Designing a nanobody against a Shewanella thioester dehydrase

Target, thioester dehydrase from Shewanella: MIESQLPRVLERQVEEQQVRLLLALDAGLPFFQGHFPAQPVLPGVAQLDWAIRFGCDYFGYDAEVATLEVLKFQQLMLPDTKIELLLNNQPGQNKFSFSYQLGDSRFASGRVLLAKGEH

Starting nanobody, numbered sequentially along the chain: QVQLQESGGGLVQAGGSLRLSCAASGGIFGAYIMGWFRQAPGKEREFVAASLLSGTVRYYADSVRGRFTISRDNAKNTVYLEMNSLKPEDTAVYYCAALDFTGRENRRVTGADFWGQGTQVTVSS

Predicted structure:
Amino acid sequence: MIESQLPRVLERQVEEQQVRLLLALDAGLPFFQGHFPAQPVLPGVAQLDWAIRFGCDYFGYDAEVATLEVLKFQQLMLPDTKIELLLNNQPGQNKFSFSYQLGDSRFASGRVLLAKGEH
Amino acid sequence: QVQLQESGGGLVQAGGSLRLSCAASGGIFGAYIMGWFRQAPGKEREFVAASLLSGTVRYYADSVRGRFTISRDNAKNTVYLEMNSLKPEDTAVYYCAALDFTGRENRRVTGADFWGQGTQVTVSS
Repeated sequence: MIESQLPRVLERQVEEQQVRLLLALDAGLPFFQGHFPAQPVLPGVAQLDWAIRFGCDYFGYDAEVATLEVLKFQQLMLPDTKIELLLNNQPGQNKFSFSYQLGDSRFASGRVLLAKGEH
Repeated sequence: QVQLQESGGGLVQAGGSLRLSCAASGGIFGAYIMGWFRQAPGKEREFVAASLLSGTVRYYADSVRGRFTISRDNAKNTVYLEMNSLKPEDTAVYYCAALDFTGRENRRVTGADFWGQGTQVTVSS
């Protein structure tokens, strides 16, 4: 049974239309159990869930998504690592982008179009 | 190997309501986007609604937005579709679906890796 859980946030930098979070991928997160026993990895749906929840919370959107665009999963996200989540809002367009990265390494990215405007 | 079992289909009058359930087993429920598709006679299968891990993030096809509500109970490994204000054009076989994004590029959210057997919903005038 997996609870809906957000990762620990180690650092945060919040600006008007941009948010940077440094996340801890604790090995104890339930998302690593059974996925996969030989090599635990963070499921793509967890990466999406976190990015959308954080983006909607910080930018003031209801989490009803109209479209996911340019969705890429390039590298596996592993337990006991740290990763940046970068969120960029496009106010007035009901859209924000997300990127999971560390240094020059890119792990996942996409754009989220919300069904409703900002609140 | 995720297994999906739909229930709750049936016959209902236009304007009525119906609640579909989908129980998931044989895998990690939280590793999937869970959703509903439907297929009317003579038409292609179309996306209806989807819910991510938390149940907070939701997607709806335009044709059902405002009338249908998707919800998710992770403790019971079950996803629900509450259908209100039903119309004859909602008549279809409704399929539960699961999609895993891990390790894949350019994956469509509205696609699925696993399907249930389907449950018939018939809306009479």

All structures and binding changes here are computed by a model that rates predicted interfaces, not measured.

1. Y59D, in CDR2, is predicted to be severely damaging, so the starting sequence remains the reference, the best design so far. The tyrosine rests against target V65 and L68, whereas the aspartate variant cannot be placed reliably. A short, charged side chain is probably a poor cover for this greasy patch.

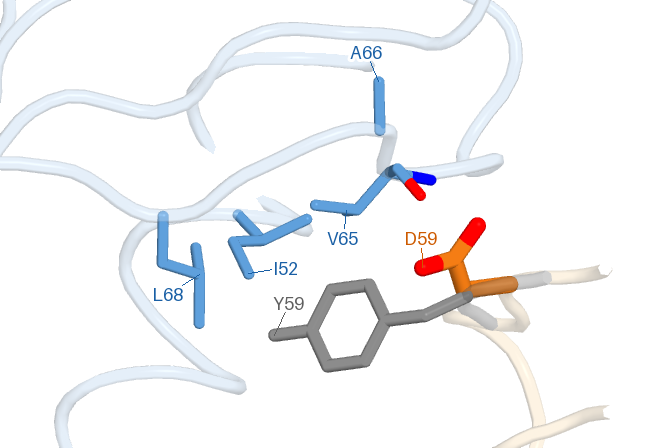
Y59D near target I52, V65, A66 and L68, with the old side chain gray, the new one orange and target residues blue. Here and below, any dashes link polar atoms that lie close in one sampled model; the text goes by what most predictions agree on, which may be fewer bonds.

2. R58N, also in CDR2, is far inferior by the score and is dropped. The arginine forms a salt bridge with target D62, and its backbone hydrogen-bonds to those of target A63 and V65. With asparagine, no dependable binding mode emerges. Losing both reach and positive charge may be responsible.

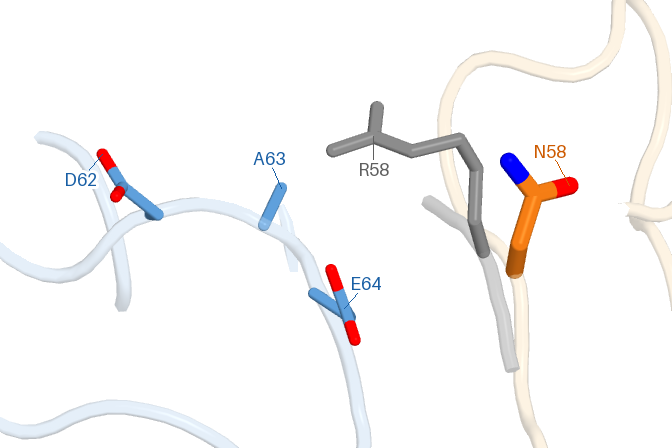
R58N beside target D62, A63 and E64.

3. The CDR2 mutation L53D is predicted to be very damaging and is discarded. Leucine lies against target F31, A46 and D49, while aspartate leaves the complex uncertain. It would bring a negative charge into a largely nonpolar site, next to another acid.

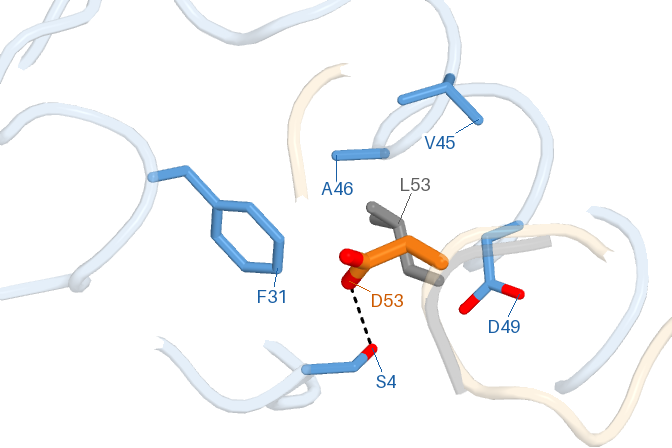
L53D among target S4, F31, V45, A46 and D49.

4. I33E, in CDR1, is predicted to be tolerated, and the reference stands. Isoleucine sits against target V45, which glutamate only grazes. Binder F101 picks up V45 while releasing target L71, a shift that may compensate.

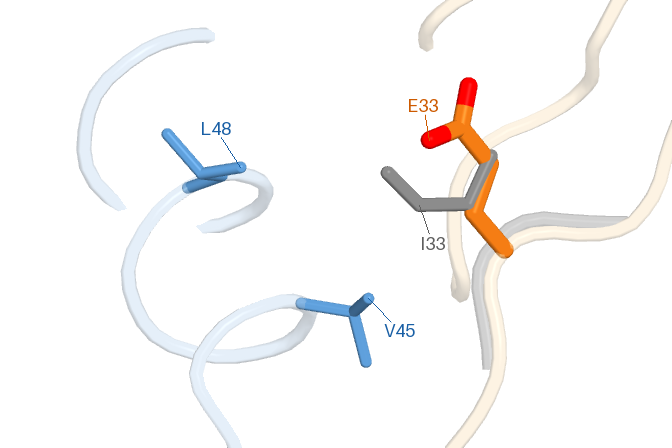
I33E near target V45 and L48.

5. The CDR1 mutation Y32F is level with the reference by the score and is not kept. Either ring merely brushes target V45, so the hydroxyl appears dispensable. Binder F101 gains contact with V45, while binder I28 loses target H35 and binder T102 loses its hydrogen bonds to target H35 and G44.

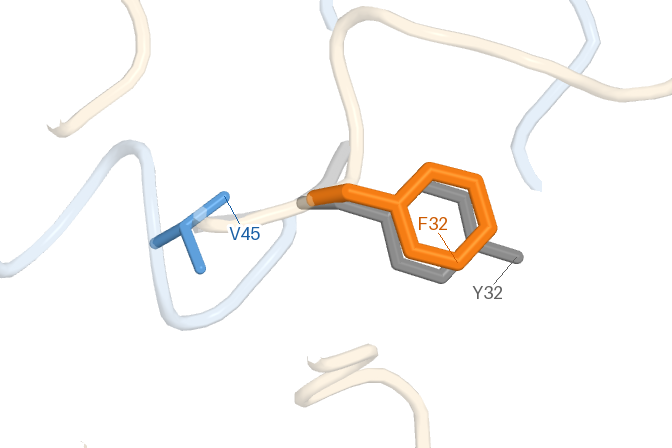
Y32F beside target V45.

6. I28L, another CDR1 mutation, is predicted to be neutral, leaving the reference unchanged. Isoleucine touches target G34 and H35, and leucine retains only G34. Binder T102 again loses both hydrogen bonds, which suggests that they contribute little here.

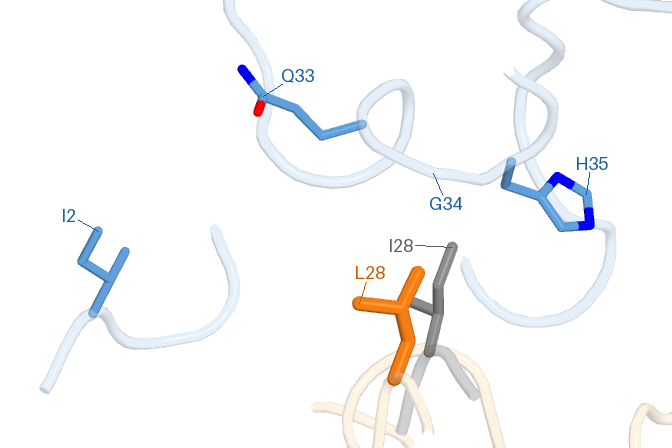
I28L near target I2, Q33, G34 and H35.

7. T56I, in CDR2, is predicted to be advantageous and becomes the reference. Threonine scarcely reaches target A63, but isoleucine settles against target R53, and binder R58 adds contact with target E64. Although arginine has a charged tip, its hydrocarbon stem can plausibly support a hydrophobic neighbor.

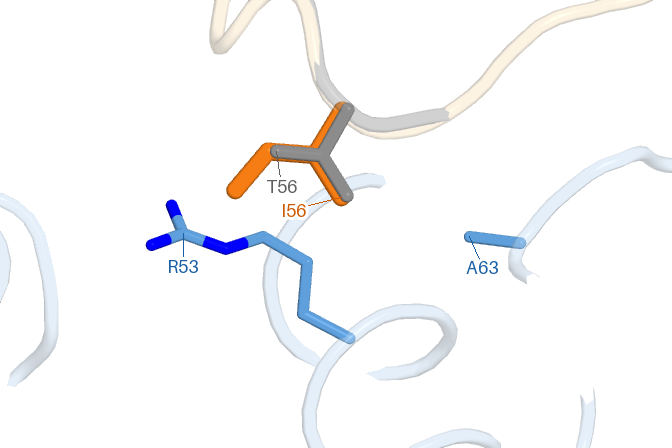
T56I with target R53 and A63.

8. I56V/G103L is inferior by the score, so neither mutation is retained. Valine still meets target R53, and CDR3 position 103 has no lasting target contact as either glycine or leucine. The contacts do not explain the decline, which could come from either mutation.

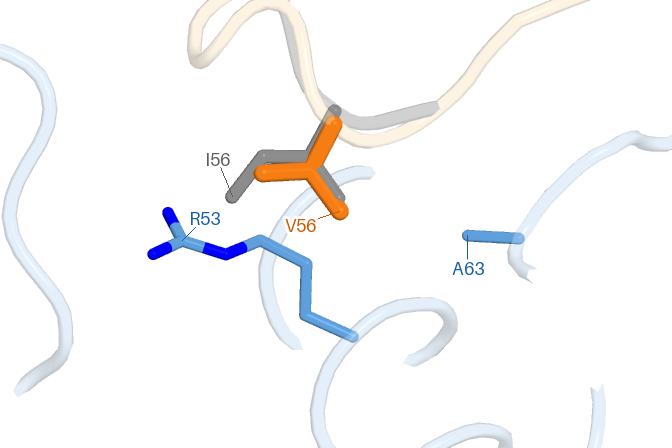
I56V with target R53 and A63.

9. A31V/S54A is predicted to be tolerated but does not replace the reference. In CDR1, alanine barely reaches target V45, while valine leans on target P43. In CDR2, serine hydrogen-bonds to target D49 and touches target R53; alanine gives up both and meets target S4. A gain at one position may mask a loss at the other.

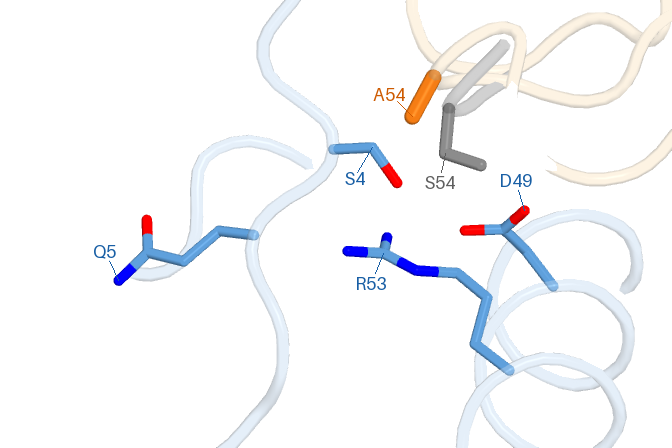
S54A near target S4, Q5, D49 and R53.

10. L53P is superior by the score and joins T56I in the reference. Proline keeps leucine's contacts with target V45 and D49 but drops F31 and A46. The backbone of binder S54 gains a hydrogen bond to D49, while binder R58 loses contact with target E64. Proline stays nonpolar, unlike the earlier aspartate, and its rigid ring may hold CDR2 in a shape suited to the new bond.

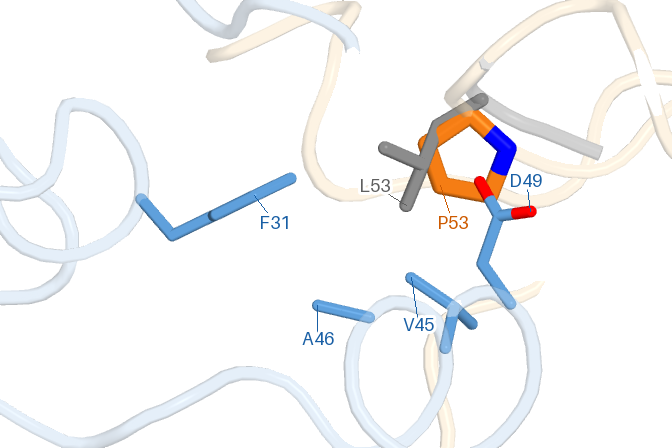
L53P among target F31, V45, A46 and D49.

11. G30S/R58K/D100L makes no clear difference to the score and is set aside. Glycine in CDR1 skims target I2 and F31, whereas serine contacts target E3. Lysine preserves the backbone bonds to target A63 and V65. In CDR3, aspartate grazes target H35 and V45, and leucine only grazes P43 and V45. Binder F101 gains a backbone bond to target G44 but loses target L48, so these shifts may cancel.

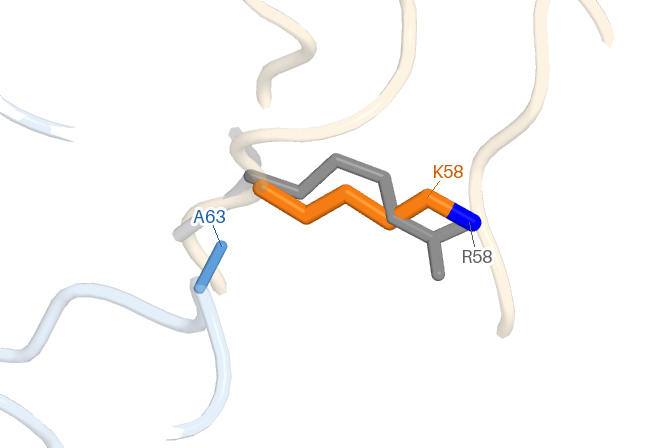
R58K beside target A63.

12. I33A/E105V is predicted to be advantageous, and both mutations enter the reference. Alanine maintains contact with target V45, as valine in CDR3 does with target Q74. The gains lie elsewhere: binder D100 forms backbone bonds with target G44 and V45, and binder T102 hydrogen-bonds to target H35. A smaller residue at 33 may let CDR3 approach more closely, though neither mutation is tested alone.

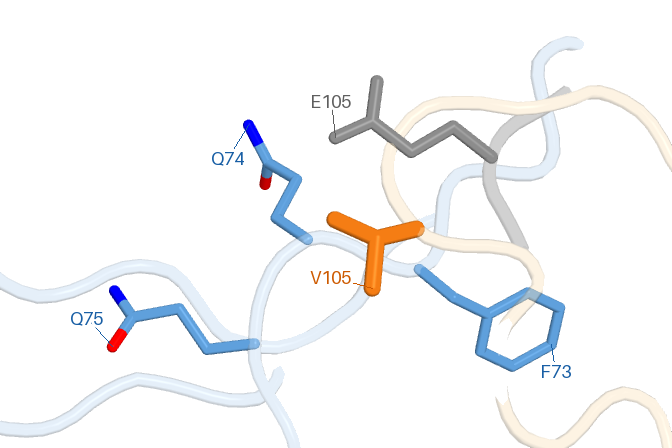
E105V near target F73, Q74 and Q75.

13. By the score, A33Y/I56Y is greatly inferior, and it is rejected. Y56 still lies against target R53, but Y33 hardly touches target V45, which alanine contacted. Binder D100 loses both backbone bonds, and new contacts elsewhere, including binder A31 with target P43, do not make up the deficit. Crowding at 33 would fit, although either tyrosine could be responsible.

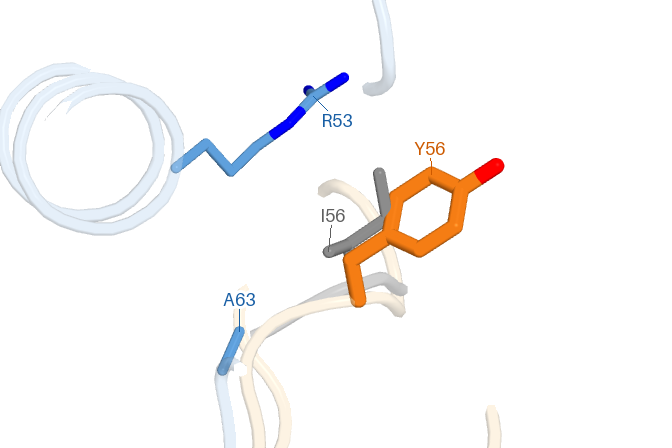
I56Y with target R53 and A63.

14. R58K/V105Q is predicted to be tolerated, and the reference stays. Lysine keeps the backbone bonds but loses arginine's salt bridge to target D62 and its contact with target E64. Glutamine lets go of target Q74, while binder T102 gains a hydrogen bond to the target G44 backbone. Given the asparagine result, position 58 may need a long, basic side chain more than that particular salt bridge.

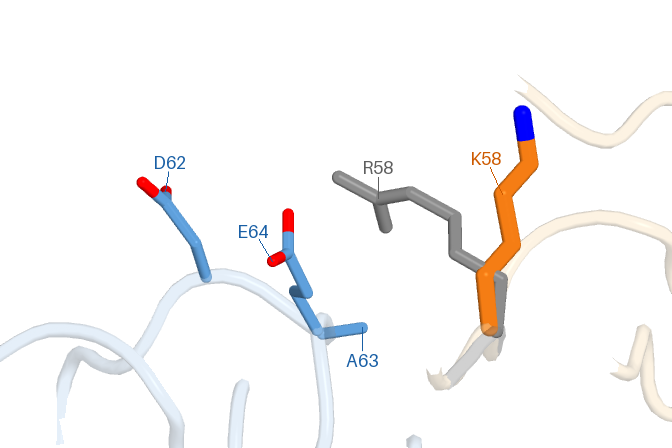
R58K beside target D62, A63 and E64.

15. G30S/A31V/D100L is superior by the score and becomes the reference. Position 30 still only brushes target F31, but valine replaces alanine's glancing contacts with packing against target P30 and F31. Leucine trades aspartate's hydrogen bonds to target H35, G44 and V45 for packing against H35, F36 and P43. Binder F101 now bonds to the G44 backbone and binder R65 to the target V65 backbone, while binder I28 and T102 each lose a contact. Better coverage of nonpolar rings probably helps. All three mutations appeared earlier in neutral designs, so the benefit seems to depend on their combination or context.

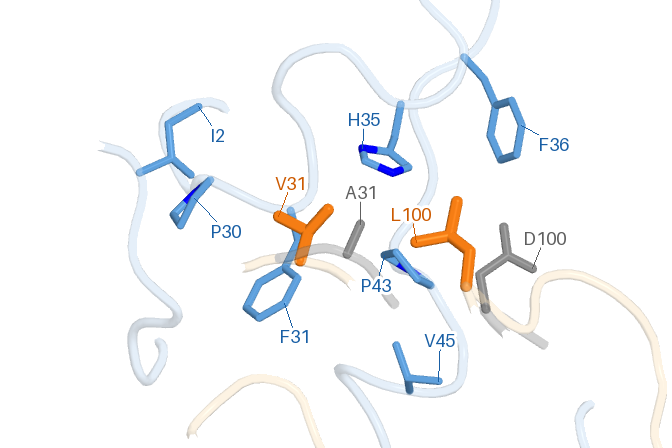
D100L and A31V among target I2, P30, F31, H35, F36, P43 and V45.

16. P53F/L100F is predicted to be strongly damaging and is not adopted. Proline touches target F31, V45 and D49; phenylalanine loses V45 and adds Q5 and A46, and the binder S54 backbone bond to D49 disappears. F100 barely meets target P43 and loses leucine's contacts with H35 and F36. The rings may be too bulky, but their separate effects are unknown.

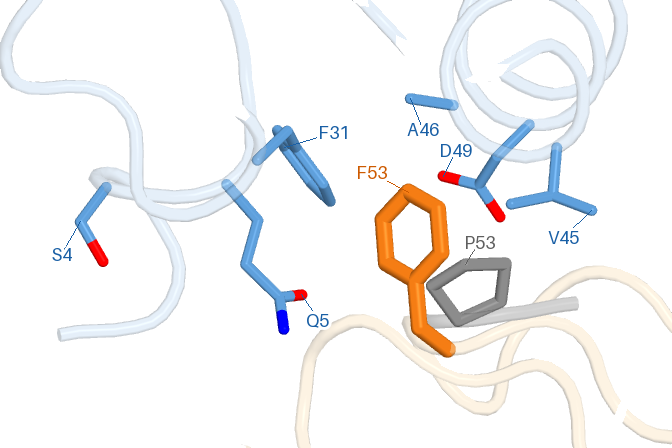
P53F among target S4, Q5, F31, V45, A46 and D49.

The best design is design 15, carrying G30S/A31V/I33A/L53P/T56I/D100L/E105V. It is far superior to the start by the score, and its interface is modelled with confidence.

Final sequence: QVQLQESGGGLVQAGGSLRLSCAASGGIFSVYAMGWFRQAPGKEREFVAASLPSGIVRYYADSVRGRFTISRDNAKNTVYLEMNSLKPEDTAVYYCAALLFTGRVNRRVTGADFWGQGTQVTVSS

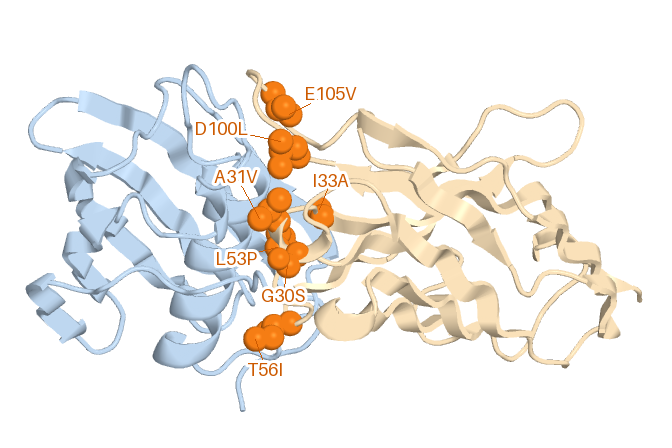
The final complex, with the target pale blue, the binder pale orange and side chains that differ from the start as orange spheres.

Against this target, the predictions favor a binder whose CDR2 combines hydrophobic packing with backbone hydrogen bonds. That means tyrosine at 59 over target V65, a long, basic residue at 58 beside target D62 and E64, and isoleucine at 56 against target R53. Proline is preferred at 53, with binder S54 bonding to target D49.

In CDR1 and CDR3, they favor small or medium nonpolar side chains, although the evidence comes from combined mutations: valine at 31 against target P30 and F31, alanine at 33 against target V45, and leucine at 100 against target H35, F36 and P43. Binder F101, never mutated, covers target G44, V45 and L48. Positions 28, 32 and 105 appear more forgiving.

The predictions argue most clearly against aspartate at 53 or 59 and asparagine at 58. They also disfavor added aromatic bulk, tested only in pairs at 33 and 56 and at 53 and 100, so a close fit seems to matter more than size.